The starting design is a 93-residue helical minibinder that rests its second helix against the target, UPF0297 protein GX291_04550 from Bacillota, with helices 1 and 4 adding contacts. All structures and changes in binding described here are computed, not measured.

Target sequence: MSENLNNTMKYDGFQEQELSMSEVIRIVYRALKERGYEPENQIVGYILSGDPTYITSHNDARKLVRQVERDDLLAAILKSYIENEKIAE

Starting design: SLSPEERAYYEASVQRLKAELEVAILNGDDDVEPILANLAALIIKLGKEEEYAPQVRRIIEEAAGPEEAEYLWARFKLFLEFQKERDRAAAAQ

Computed backbone of the complex, before any changes:
Amino acid sequence: MSENLNNTMKYDGFQEQELSMSEVIRIVYRALKERGYEPENQIVGYILSGDPTYITSHNDARKLVRQVERDDLLAAILKSYIENEKIAE
Amino acid sequence: SLSPEERAYYEASVQRLKAELEVAILNGDDDVEPILANLAALIIKLGKEEEYAPQVRRIIEEAAGPEEAEYLWARFKLFLEFQKERDRAAAAQ
């Protein structure tokens, strides 16, 4: 029996964190778009205000944003932009 | 500084979201506040707060009971003011 990885199994919360911030943004953007909202306005409104009611409940997008920190979302967006635009080079 | 095409799209979106707002309130939909937030943004971008805000208020008051209507109207006003602050901050930078 080589399944003495209790710490690994007790980190099941990592499964929710296995969604990258990029995947979180994709799910939220698509959910907003499918309901006919302006996704950028709603997402920026949420990030700036902290009010999750900017985000649709469709496809559990509002539940998803409640499970992540706004500063982590913003940091991931910024990091992605810097890397993709080669700003630090 | 909306193009005519952007203005027409936003105007159509306002009318669609007004209809969806009424239905969402009557059905107890979890998306009433997202609708209000998007309406607020569109209305401010169109520069038509004086025209459209009373229409949103009427929908709220007709579809919701008095206590819920007061709450939703306060929420909508908050979304309007927040959108104006975003626009002022962007212009000042």

Binder helix 2 meets the target around Y37, Q42, T53 to S57 and R62. Helix 1 reaches target G36 to E38, while helix 4 lies against target V44, L48, D51 and Y54. Each trial makes substitutions in the baseline, the best binder so far, and they carry forward only if the prediction improves.

## Trial 1: D29N

Binder D29, in a loop, only grazes target R35. The D29N form is predicted to grip the target far less tightly than the baseline. N29 makes no steady contact. Lost charge attraction may contribute, but so slight a contact hardly explains the drop.

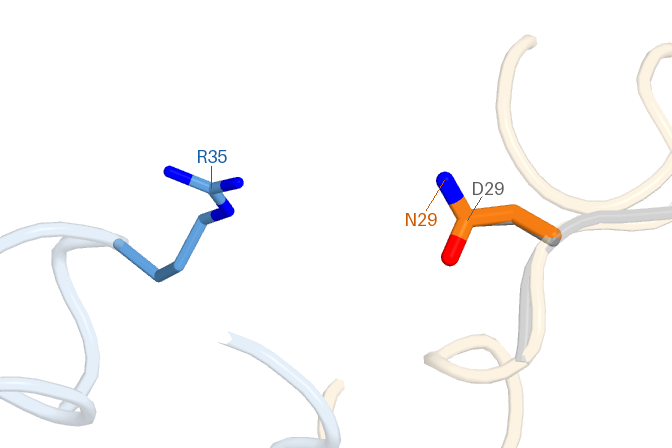
D29N beside target R35, with the old side chain gray, the new one orange and target residues blue. Here and below, any dashes link polar atoms that lie close in one sampled model; only those that persist from model to model count as bonds in the text.

## Trial 2: D31Q

Binder D31, on helix 2, forms salt bridges with target R35 and R62 and hydrogen bonds with Y37, T56 and S57. With D31Q, predicted binding is far down against the baseline. The variant cannot be placed reliably. Glutamine is longer and uncharged, so it probably cannot sustain this network.

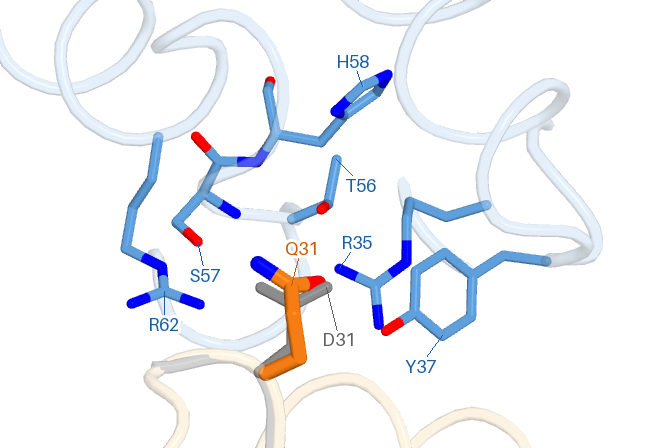
D31Q overlaid on the baseline pose, among target R35, Y37, T56, S57 and R62.

## Trial 3: F79L

Binder F79, on helix 4, rests against target Y54. The F79L variant is predicted to be a much weaker binder than the baseline. Its position on the target is uncertain. Leucine remains hydrophobic but may lack the reach and flat face that suit a tyrosine neighbor.

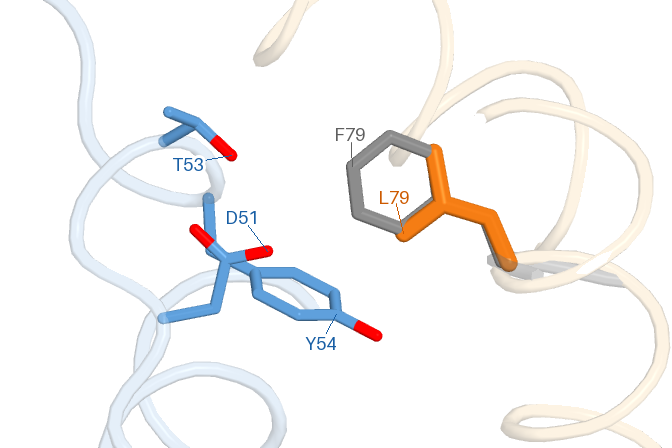
F79L overlaid on the baseline pose, near target D51, T53 and Y54.

## Trial 4: E33S

Binder E33, on helix 2, leans on target T53. I'd call E33S a predicted loss against the baseline. S33 still touches that threonine, so the contacts offer no clear explanation, though serine has less carbon surface to bury.

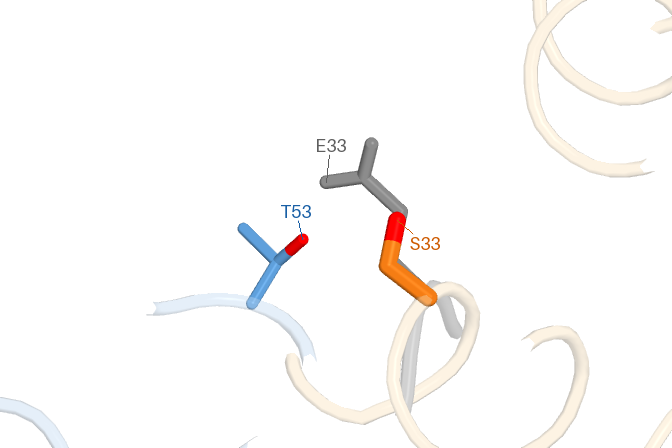
E33S beside target T53.

## Trial 5: R75E

Binder R75, on helix 4, makes a salt bridge with target D51 and a hydrogen bond to T53. When R75E is introduced, the modelled complex is far weaker than the baseline. No dependable pose emerges. Reversing the charge probably turns attraction to target D51 into repulsion.

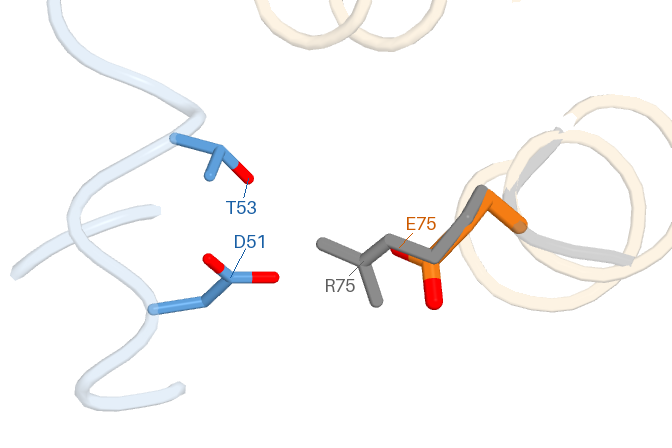
R75E overlaid on the baseline pose, near target D51 and T53.

## Trial 6: R75Y

The same binder arginine, partner to target D51 and T53, now becomes tyrosine. The R75Y form is expected to hold the target far less tightly than the baseline. Its placement is unresolved. Since tyrosine is neutral, avoiding repulsion seems insufficient: arginine's positive charge or reach probably matters in itself.

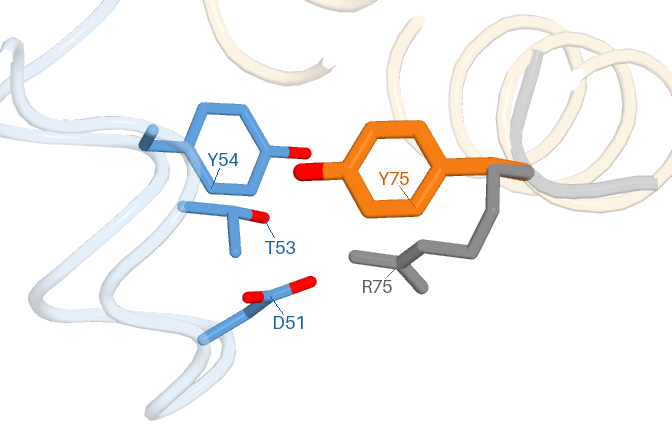
R75Y overlaid on the baseline pose, near target D51, T53 and Y54.

## Trial 7: L17F, D29T, D31I and Q83L

Binder L17 touches target Y37, and binder D31 holds its polar network. Binder D29 and Q83 brush target R35 and N41, respectively. With these substitutions, computed binding falls far below the baseline. The new contacts cannot be assigned. Removing both aspartates is a plausible cause, given the earlier trials, but no substitution is isolated here.

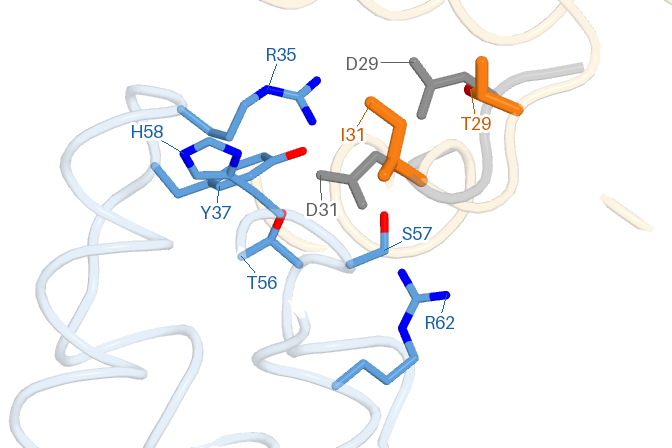
D31I and D29T overlaid on the baseline pose, near target R35, Y37, T56, S57 and R62.

## Trial 8: P34T

Binder P34, on helix 2, nestles against target Y37, T53, I55 and T56, and its backbone hydrogen-bonds to target Q42. The P34T variant is a stronger predicted binder and becomes the baseline.

T34 keeps the contacts with target Y37 and Q42, and adds hydrogen bonds to target R62 and the T53 backbone. Unlike proline, threonine has both a backbone NH and a hydroxyl, which probably let it satisfy polar groups that proline cannot.

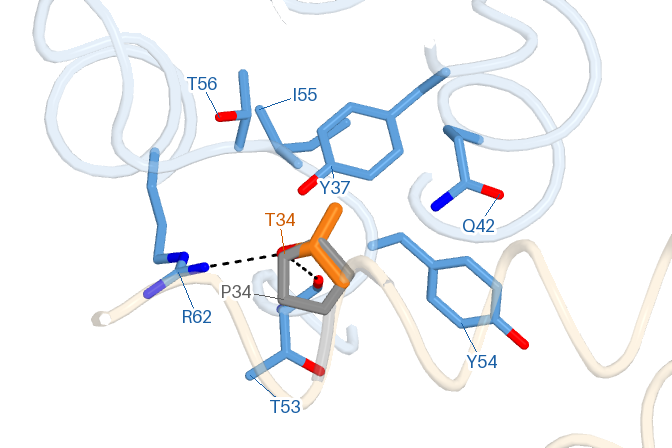
P34T among target Y37, Q42, T53, I55, T56 and R62.

## Trial 9: E33P

Binder E33, still against target T53, becomes proline. I'd call E33P neutral for predicted binding, so the baseline stays. P33 touches the same threonine. Its ring may supply packing surface that serine lacks, and proline is often tolerated near the start of a helix.

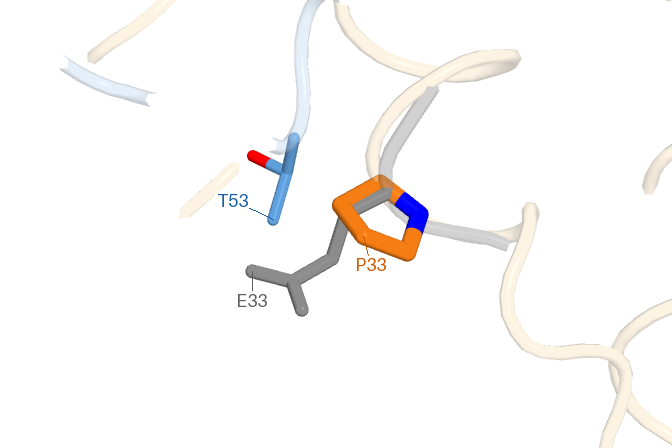
E33P beside target T53.

## Trial 10: E20I, I35Q, A37L and F79A

Binder E20 skims target R35, binder I35 contacts target Y37, and binder A37 and F79 both meet target Y54. When these substitutions are introduced, the predicted complex is far weaker than the baseline.

Binder Q35 still meets target Y37, and L37 touches target T53 and Y54, but I20 and A79 have no lasting contacts. Elsewhere, binder D31 stops packing against target R35, and binder T34 loses its backbone-to-backbone bond with target T53. This suggests that helix 2 shifts, though the blame cannot be apportioned.

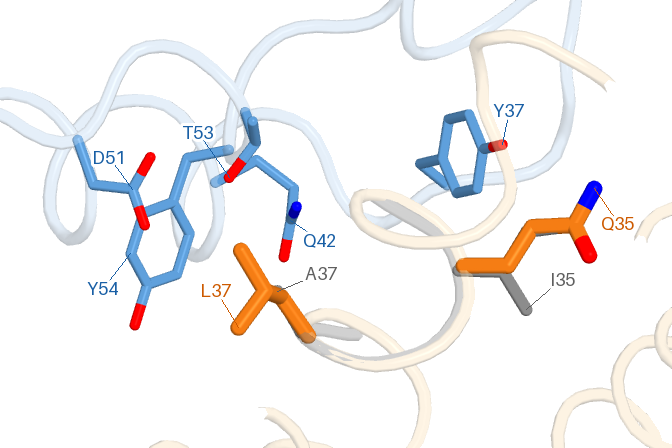
A37L and I35Q near target Y37, Q42, T53 and Y54.

## Trial 11: Y9K, E33L, L42D and F82A

Binder Y9, on helix 1, hydrogen-bonds to target E38, which binder L42 just reaches. Binder E33 contacts target T53, and binder F82, on helix 4, covers target L48 and S49. This form is predicted to grip the target more tightly, and all four substitutions join T34 in the baseline.

K9 forms a salt bridge with target E38, and L33 lies against target T53. D42 and A82 only brush target E38 and Y54, respectively. The new charge pair and leucine's nonpolar surface may help, but credit belongs to the set.

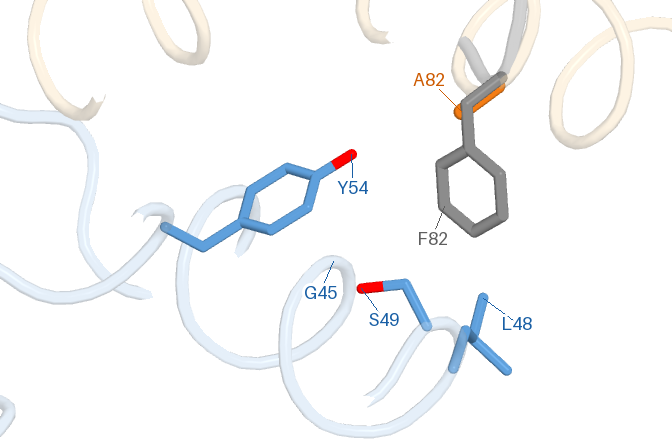
F82A near target G45, L48, S49 and Y54.

## Trial 12: K9R, L33N, I35V and R86Q

Binder K9 pairs with target E38, binder L33 and I35 touch target T53 and Y37, and binder R86 lies along target V44 and L48. These substitutions send predicted binding far below the baseline. No trustworthy arrangement emerges. Reduced packing at several sites could be responsible, but the effects cannot be separated.

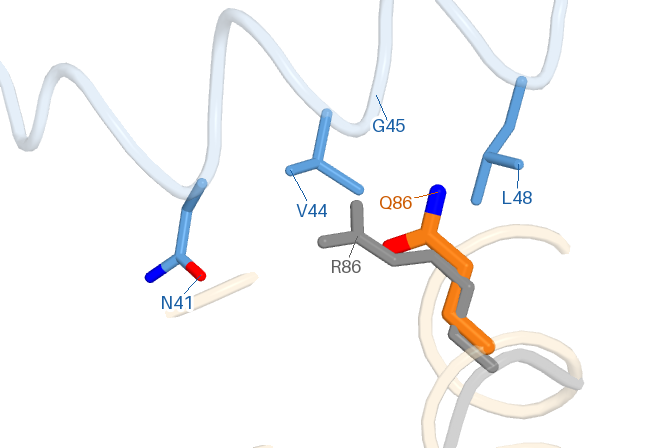
R86Q overlaid on the baseline pose, near target N41, V44, G45 and L48.

## Trial 13: R16L, L17I, A37L and R75S

Binder R16 hydrogen-bonds to the target G36 backbone, and binder L17 now only grazes target Y37. Binder A37 meets target Y54, while R75 engages target D51 and T53. This variant is a much weaker predicted binder than the baseline. Its pose is uncertain. Losing R75 fits the earlier results, although the other substitutions may contribute.

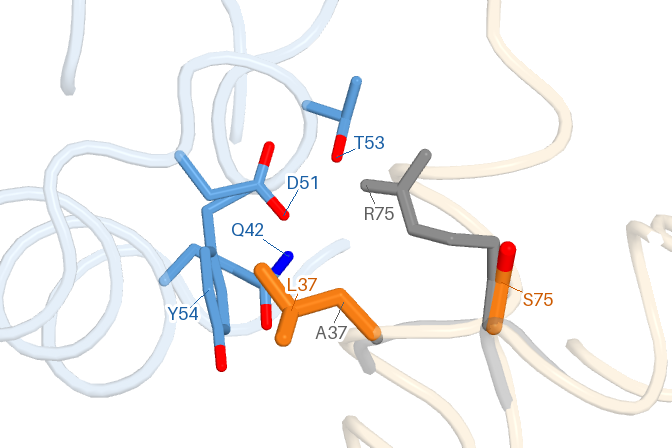
A37L and R75S overlaid on the baseline pose, near target Q42, D51, T53 and Y54.

## Trial 14: I35M

Binder I35, on helix 2, sits against target Y37. I'd call I35M about even with the baseline in predicted binding, and it is not kept. M35 preserves the contact, suggesting that either hydrophobic shape can cover the ring.

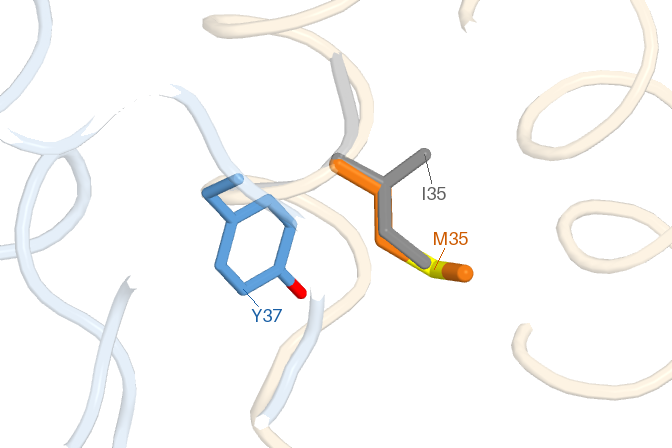
I35M beside target Y37.

## Trial 15: A37E

Binder A37, on helix 2, tucks against target Y54. When A37E is introduced, the computed complex is far weaker than the baseline. There is no reliable pose to inspect, but a larger, charged side chain probably fits poorly in this close packing.

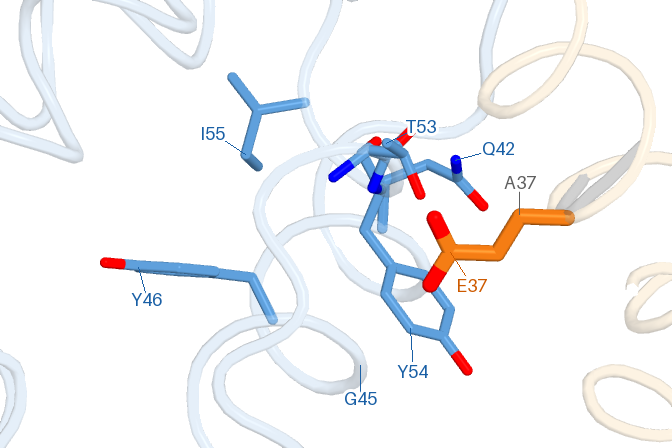
A37E overlaid on the baseline pose, near target Q42, G45, Y46 and Y54.

## Trial 16: D31P

Binder D31 still bridges target R35 and R62 and hydrogen-bonds to Y37, T56 and S57. With D31P, predicted binding drops far below the baseline. The binder's placement is unclear. Like glutamine, proline lacks the carboxylate that seems to hold this network together.

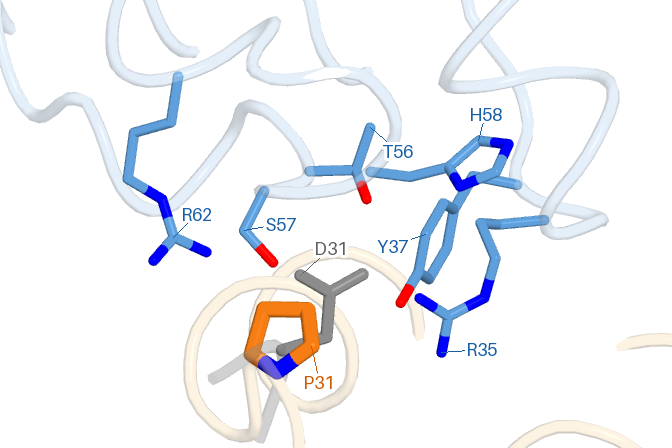
D31P overlaid on the baseline pose, among target R35, Y37, T56, S57 and R62.

## The final design and what the target wants

The best design comes from trial 11 and carries Y9K, E33L, P34T, L42D and F82A. It is predicted to bind far better than the start, with a confidently modelled interface.

Final design: SLSPEERAKYEASVQRLKAELEVAILNGDDDVLTILANLAADIIKLGKEEEYAPQVRRIIEEAAGPEEAEYLWARFKLFLEAQKERDRAAAAQ

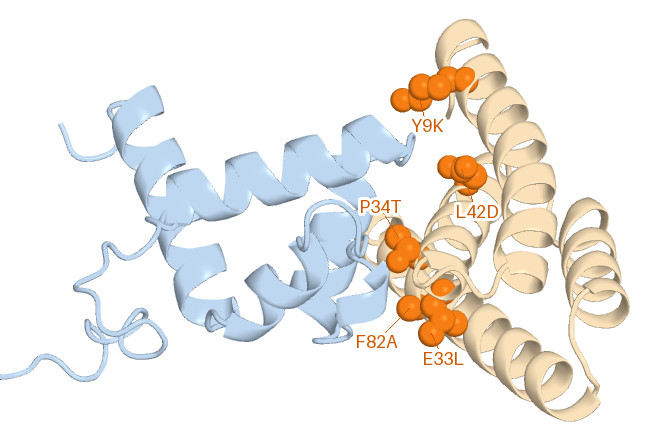
The final complex, with the target pale blue, the binder pale orange and side chains that differ from the start as orange spheres.

The predictions favor a binder with aspartate at 31 between target R35 and R62, arginine at 75 facing target D51, and threonine at 34 bonding to target R62 and the nearby backbone. Against target Y54, they favor a small residue at binder position 37 and an aromatic ring at 79. Binder D29 is also preferred, for less obvious reasons.

There is more freedom at binder 35, which accepts isoleucine or methionine, and at 33, which accepts glutamate, proline or leucine. Leucine there and lysine at 9, opposite target E38, are supported only as part of a set. The predictions argue against removing the binder's charges at 29, 31 or 75, putting serine at 33, shrinking 79, or placing a bulky acid at 37.